The target was an OmpA family protein from Thalassobaculum.

Target sequence: MPKRQEATPASAPVATTSSPAPQPSSQSASGDTTRIAFPGGQSQLPGDAAAKLDPVIAKLKEDSGLRLQLMAYANGDQDGANKARRLSLSRALAVRAYLIDNDIASTRMDVRALGNRADDGPADRVDLVVINR

Starting binder sequence: QTLMDALREFVRAFRGFPELAEKAERLYERIKRIYLESGSLEEIKELLQEFLEKVVRYLEENDDDDDDDDEDDRIFDKALEFMDYLDRLAEERQ

A model of the two together, with the target as the first chain:
């Protein structure tokens, strides 16, 4: 099997879906990620979300060059993948709305609804990934 | 296959929701303008996310007896399909 390294888009591993590393754990060593866990089946922010979101909001207000990626997930088996994807979208949008209500510009945020594709950690969550410099 | 074709299909899904249909038509025109002027996929996705927040709020304010509403699910599925196209195009353009 010929292997093609260097192909940035998903050209190499399309046929073999067991790529183990593919996380958006990006370039700089893992940086600044905050996790908000959600009760199963719910898209409303949990009661402790503010305590976790406030430090992120403060950081974004201190440095206007920072951006935020909201990566949302929801638990689901193969038959529930579409429902999980829809729930993850609602979760990401709920976090986004909270940040807008706290004066974070919408142009600084990007939503990714990833459904049941969490590879590690809780399946029902939103990760807020701060993208610096 | 084209982004404008995909957007047309997404907007068409709102015909059964008069209030959302009006907002969807405005979204179509805003995205078309951005596409023609700058082609910025990031700005297009930002507008889509803003619109979807309004959609979710609208659906939550309406009576949702059981969440068995196939039209609500279709709207979300169409939105996710359009977001996937945008993300793929952004990867190809690098």
């Amino acid at each position: 099997m010929p292997k093609r390294q260097e192909a940035t888009p998903a050209s190499a591993p399309v046929a073999t879906t067991s790529s183990p590393a593919p996380q958006p754990s990006s370039q700089s060593a893992s940086g600044d990620t905050t996790r908000i866990a959600f009760p199963g089946g719910q898209s409303q922010l949990p009661g402790d979300a503010a305590a976790k979101l406030d430090p992120v909001i403060a950081k974004l207000k201190e440095d206007s060059g920072l951006r935020l990626q909201l990566m949302a997930y929801a638990n689901g088996d193969q038959d529930g993948a579409n429902k999980a994807r829809r729930l993850s979208l609602s979760r990401a949008l709920a976090v986004r709305a909270y940040l807008i209500d706290n004066d974070i510009a919408s142009t600084r945020m990007d939503v990714r609804a990833l459904g049941n594709r969490a590879d590690d950690g809780p399946a029902d969550r939103v990760d807020l990934v701060v993208i610096n410099r | 296959q084209t982004l404008m074709d995909a957007l047309r299909e997404f907007v068409r899904a709102f015909r059964g929701f008069p209030e959302l249909a009006e907002k969807a038509e405005r979204l179509y025109e805003r995205i078309k303008r951005i596409y023609l002027e700058s082609g910025s996929l990031e700005e297009i996705k930002e507008l889509l996310q803003e619109f979807l927040e309004k959609v979710v709020r609208y659906l939550e304010e309406n009576d949702d007896d059981d969440d068995d509403d196939d039209e609500d699910d279709r709207i979300f599925d169409k939105a996710l399909e359009f977001m996937d196209y945008l993300d793929r195009l952004a990867e190809e353009r690098q």

All structures and binding effects described here are computed estimates that await experimental confirmation.

## E46->A and E60->R

In the binder's third helix, E46 packed against target T107, while E60 only grazed target S43. Together, the substitutions were predicted to enhance affinity, and this mutant became the reference. A46 kept the T107 contact, and R60 hydrogen-bonded to S43. Binder E42 gained a salt bridge to target R67, binder M83 met target V111, and binder Q49 moved its hydrogen bond from the V111 backbone to target R96. Neither substitution could be credited alone.

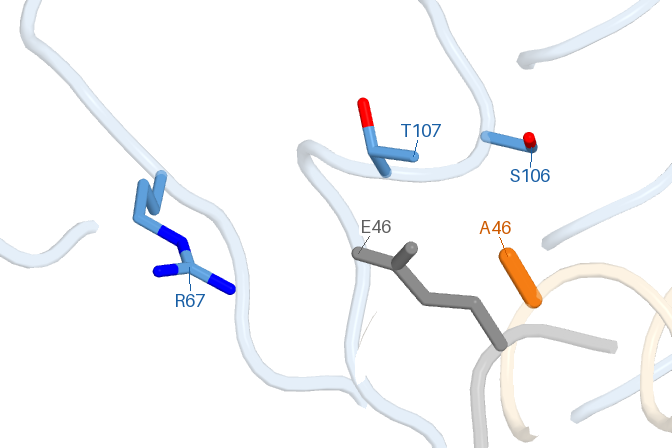
E46->A near target R67, S106 and T107, with the old side chain in gray, the new one in orange and target residues in blue. Each close-up shows one of several predicted models, with close polar atoms joined by dashes; the text follows the consensus of the predictions, so the two can differ.

## E92->A

Binder E92, in the fourth helix, had no stable contact with the target. The mutant's predicted binding was on par with that of the reference. A92 likewise made no lasting contact, which probably explained the tolerance.

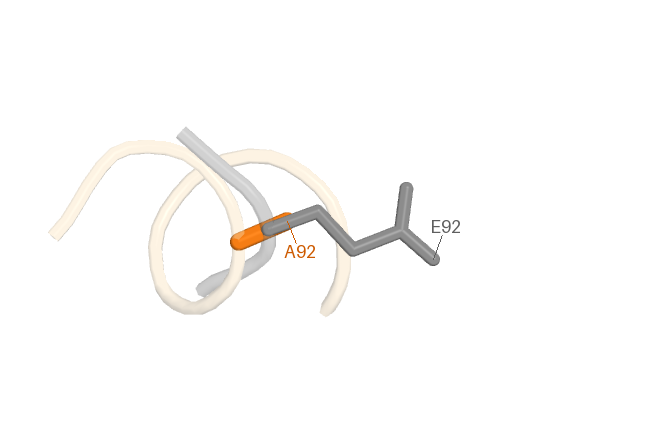
E92->A, with no target residue near enough to be drawn.

## D77->Q and L80->V

In the fourth helix, binder D77 formed a salt bridge with target R86, and L80 lay against target R85, R86 and L89. The variant showed greatly reduced binding in the model. Q77 found no steady partner, V80 reached only R85, and binder D73 stopped packing against R86. Removing a charge and shortening a hydrophobic side chain probably loosened the hold on this arginine-rich target helix.

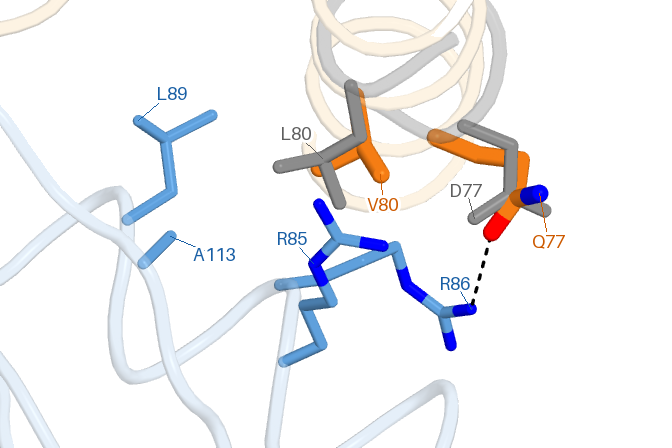
L80->V and D77->Q with target R85, R86, L89 and A113.

## R60->H and D73->T

Binder R60 hydrogen-bonded to target S43, while D73, in the fourth helix, packed and ion-paired with target R86. This combination hurt computed binding. H60 merely brushed target Q44, and the uncharged T73 retained packing against R86 without the salt bridge. Either lost polar interaction may have contributed.

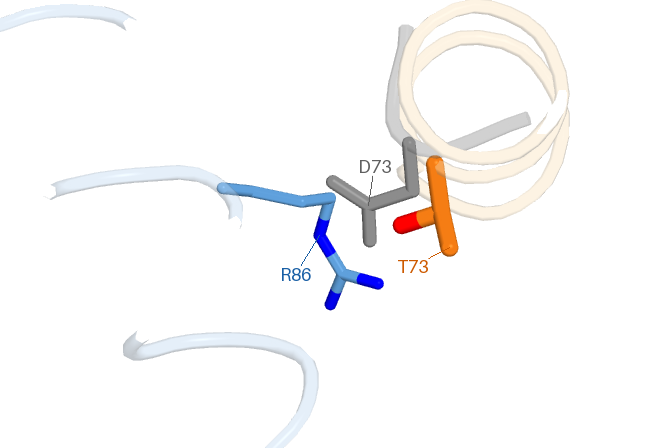
D73->T beside target R86.

## K45->L and D73->L

Binder K45, in the third helix, formed a salt bridge with target D110, as binder D73 did with target R86. The double leucine mutant was expected to bind far less avidly than the reference. It could not be placed reliably on the target, so its contacts were unknown. Leucine cannot pair with a charge, and losing a salt bridge from both helices was a plausible cause.

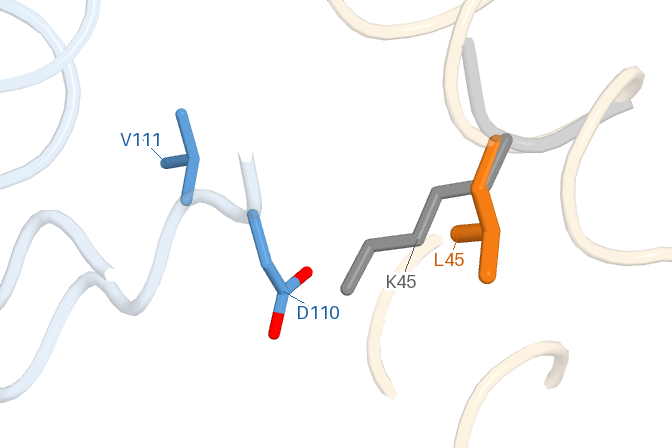
K45->L near target D110 and V111, with the mutant superimposed on the reference pose.

## D73->E

This substitution lengthened the acidic binder side chain that met target R86. Predicted binding deteriorated relative to the reference. E73 preserved both the packing and the salt bridge, so the contacts did not explain the decline. Negative charge alone appeared insufficient here, and the shorter, less flexible aspartate may have fitted better.

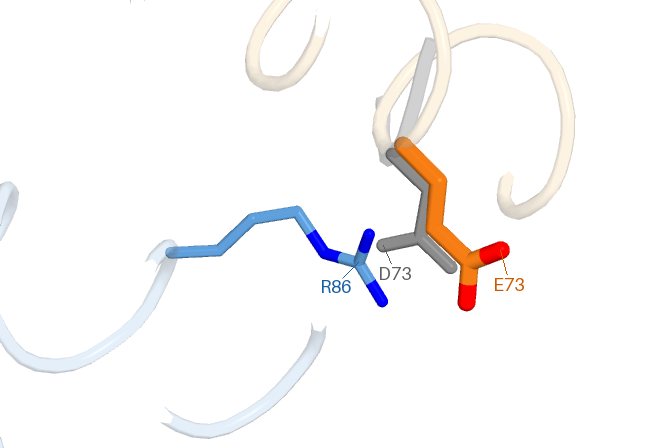
D73->E beside target R86.

## Q49->W

Binder Q49, in the third helix, hydrogen-bonded to target R96 and packed against it and target V111. The substitution was neutral with respect to predicted affinity. W49 spread across target L89, A92, L93, R96 and V111, and binder F76 gained packing against L89. The larger nonpolar surface may only have offset the loss of the hydrogen bond and of the contact between binder M83 and V111.

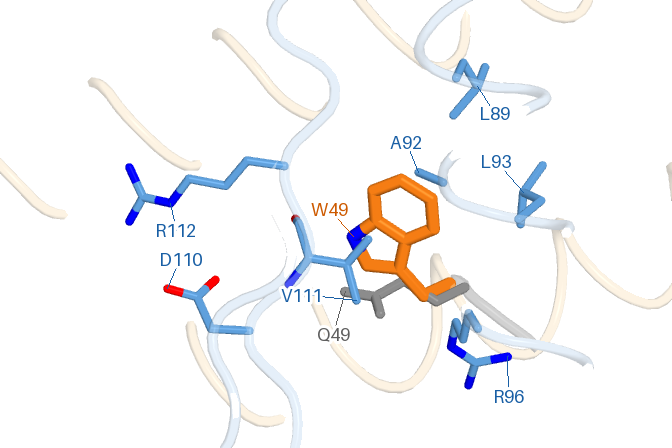
Q49->W among target L89, A92, L93, R96, D110, V111 and R112.

## A46->Y and D84->S

Binder A46 rested against target T107, and D84, in the fourth helix, formed a salt bridge with target R85. Modelled binding was much weaker than that of the reference. Y46 lay against target I100 and S106 instead, S84 had no stable partner, and binder L52 lost contact with target L93. The missing charge, the bulky ring or both could have been responsible.

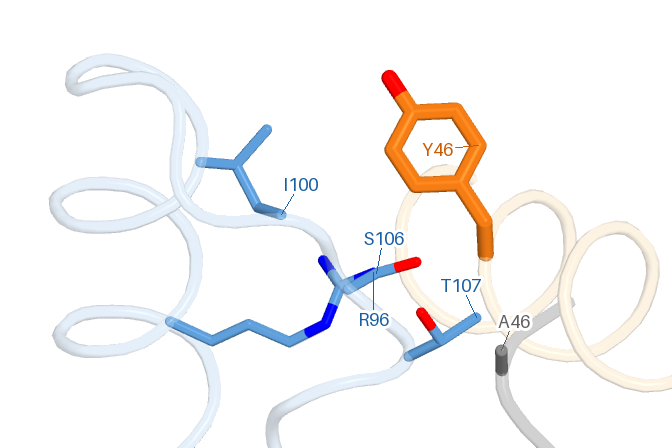
A46->Y with target R96, I100, S106 and T107.

## E50->I and R60->L

In the third helix, binder E50 made marginal contact with target R96, and R60 hydrogen-bonded to target S43. The variant showed reduced predicted binding. I50 packed against target S106, while L60, unable to hydrogen-bond through its side chain, scarcely reached S43. The added hydrophobic contact apparently did not make up for replacing two polar residues.

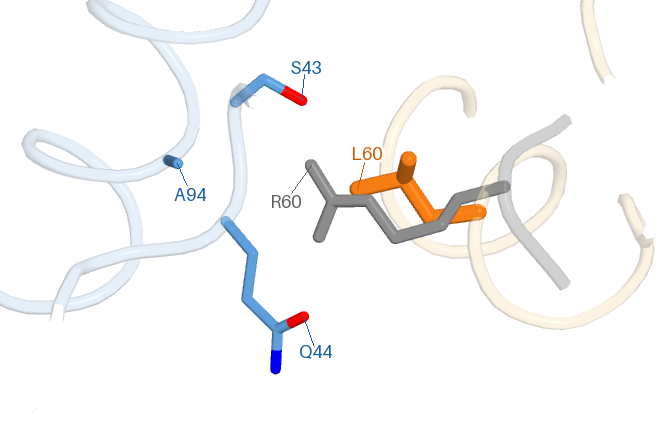
R60->L near target S43, Q44 and A94.

## E53->K and D84->P

Binder E53, in the third helix, ion-paired with target R96 and packed against target A97, while binder D84 paired with target R85. These substitutions severely hurt computed binding, and no reliable complex emerged. Lysine could have been repelled by R96, and proline removed an acid and could have distorted the fourth helix, but the effects were not separable.

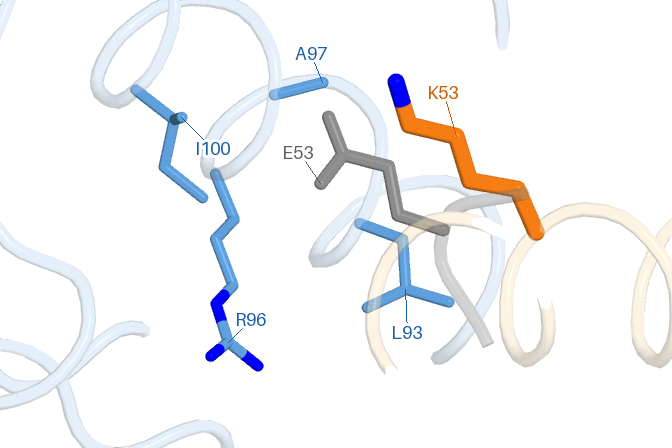
E53->K with target L93, R96, A97 and I100.

## E53->A

Here the binder glutamate that met target R96 and A97 was truncated. The mutant was expected to bind about as well as the reference. A53 only skimmed target L93, and binder F76 gained packing against target L89. The salt bridge to R96 therefore seemed dispensable, suggesting that its loss alone had not caused the preceding result.

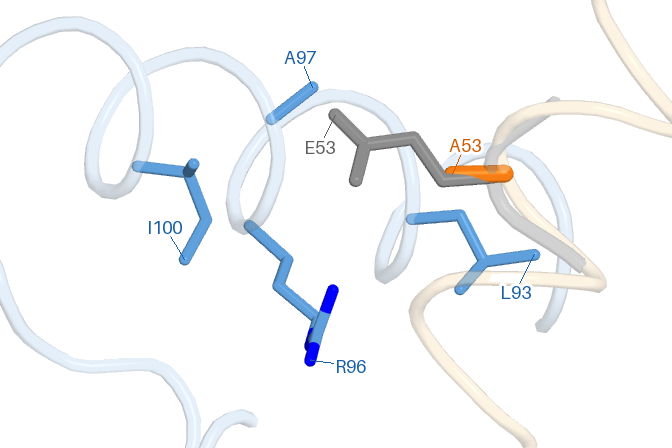
E53->A with target L93, R96, A97 and I100.

## D84->Y

Tyrosine replaced the binder aspartate paired with target R85. Predicted binding deteriorated sharply, and the mutant had no dependable docked position. This single substitution showed that position 84 was sensitive in its own right. Together with the serine and proline mutants, it pointed to the lost negative charge, although bulk may also have mattered.

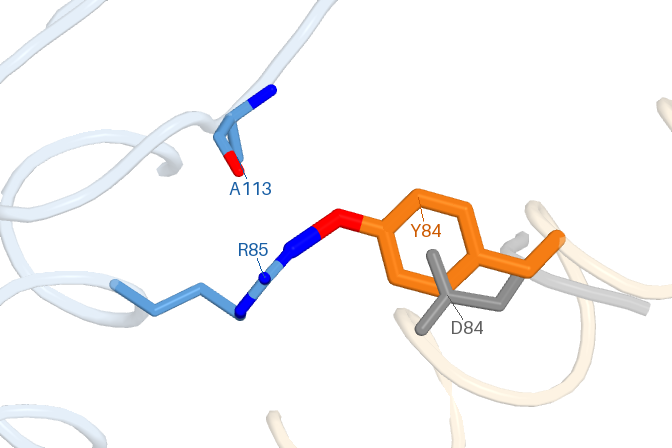
D84->Y near target R85 and A113.

## A46->N and D77->E

Binder A46 contacted target T107, and D77 ion-paired with target R86. The substitutions reduced predicted affinity. N46 packed against and hydrogen-bonded to target S106, but E77 hardly reached R86, and binder M83 lost target V111. As at position 73, a longer acid may have suited the site poorly, though the asparagine could have shared responsibility.

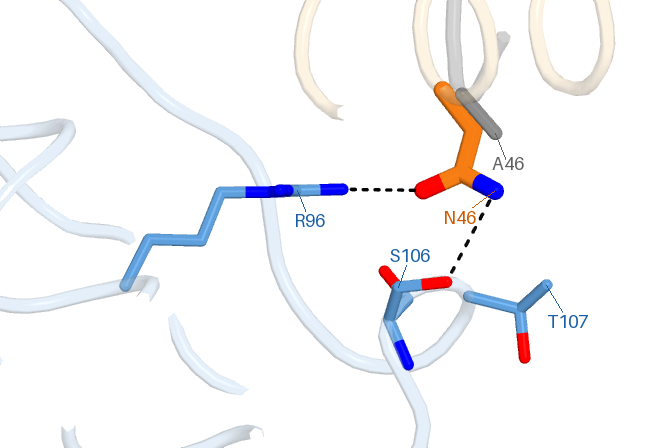
A46->N with target R96, S106 and T107, the reference binder being superimposed on the new pose.

## E42->K and A46->S

In the third helix, binder E42 formed a salt bridge with target R67, and A46 lay against target T107. Computed binding matched that of the reference. K42 approached the like charges of target R67 and R133, but also packed against T107 and hydrogen-bonded to its backbone, while S46 hydrogen-bonded to target S106. These gains may have balanced the repulsion.

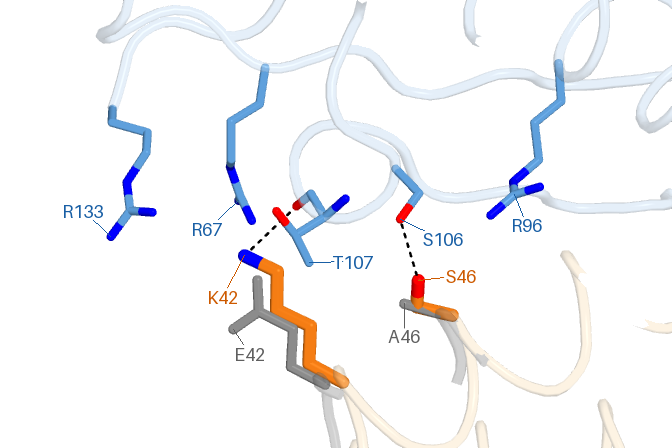
A46->S and E42->K with target R67, R96, S106, T107 and R133.

## E42->T

The binder glutamate paired with target R67 was now replaced by a short, uncharged residue. The variant showed improved predicted binding and became the reference. T42 only lightly touched target T107, but binder K45 gained packing against target D110, and binder Q49 returned its hydrogen bond from target R96 to the target V111 backbone. The R67 salt bridge appeared unnecessary, and the benefit may have come from the third helix settling against this target strand.

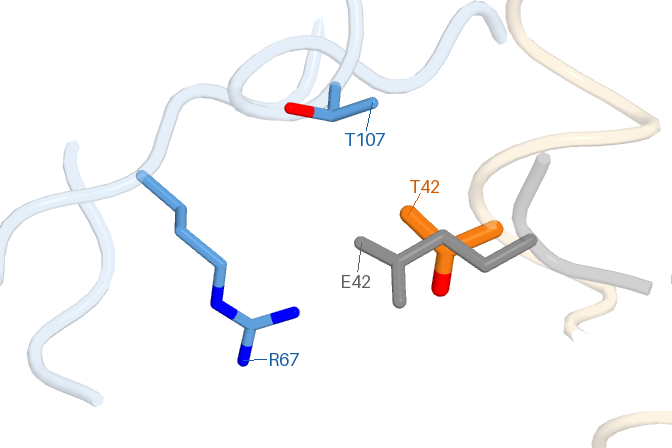
E42->T with target R67 and T107.

## R60->Y and D84->Q

In the new reference, binder R60 only grazed target S43, while D84 still paired with target R85. The combination greatly hurt modelled binding. Neither new residue held a steady contact, and binder K45 lost its packing against target D110 and its hydrogen bond to the target V111 backbone. Binder D77 gained a salt bridge to R85, apparently without compensating. Since R60 had touched so little, the loss of D84 was the likelier cause.

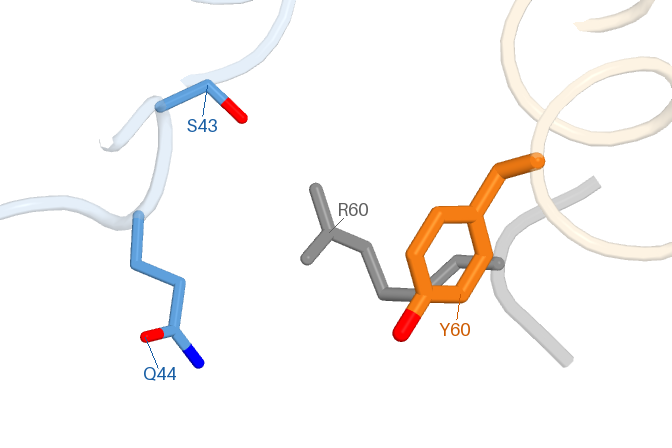
R60->Y near target S43 and Q44.

## D72->S and L80->F

Binder D72 had no persistent target contact, whereas L80 packed against target R85, R86 and L89. The mutant was expected to bind more avidly than the reference, and replaced it. S72 just reached R86, and F80 kept the leucine's partners. Binder D77 gained a hydrogen bond to target N82, while binder Q49 switched back to target R96 and binder K45 lost some contacts with the target strand. An aromatic ring may have covered the arginines and L89 more fully, but its contribution was not isolated.

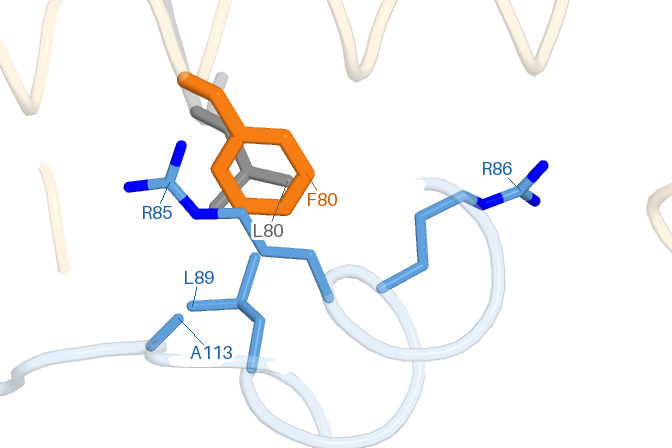
L80->F with target R85, R86, L89 and A113.

## The resulting design

The best design carried E42->T, E46->A, E60->R, D72->S and L80->F. Its interface was modelled with confidence, and it was predicted to bind far better than the starting binder.

Final binder sequence: QTLMDALREFVRAFRGFPELAEKAERLYERIKRIYLESGSLTEIKALLQEFLEKVVRYLRENDDDDDDDDESDRIFDKAFEFMDYLDRLAEERQ

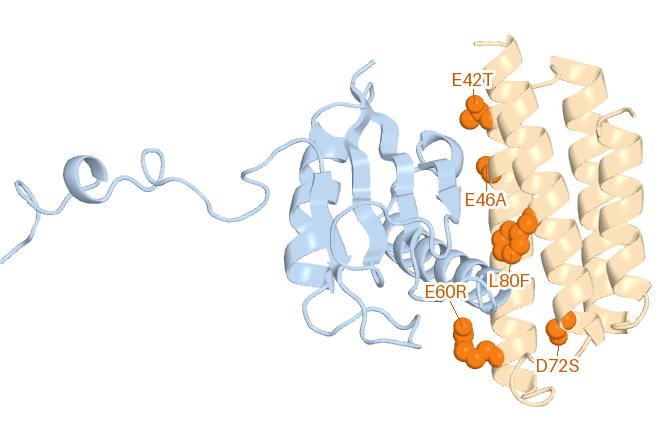
The final complex, with the target in pale blue, the binder in pale orange and side chains that differ from the start as orange spheres.

The predictions favored a fourth binder helix that combined short acids with large hydrophobic residues. Aspartates at 84 and 73 paired with target R85 and R86, respectively, and D77 hydrogen-bonded to target N82. Binder F76, F80 and M83 covered target L89, with the two rings also lying against R86. Binder D87 added a salt bridge to target R112, despite sitting near target D110.

On the third helix, the predictions favored small residues at 42 and 46 against target T107, and retained K45 opposite target D110. Position 49 accepted glutamine or tryptophan against target R96 and V111, and position 53 accepted glutamate or alanine. Arginine was retained at 60, though never tested alone.

The clearest change to avoid was replacing D84, since every such mutant was predicted to bind much more weakly. Lengthening D73 was also disfavored. On the evidence of double mutants only, the same caution applied to replacing D77, shrinking residue 80, removing the charge at 45 or 73, and placing tyrosine or asparagine at 46.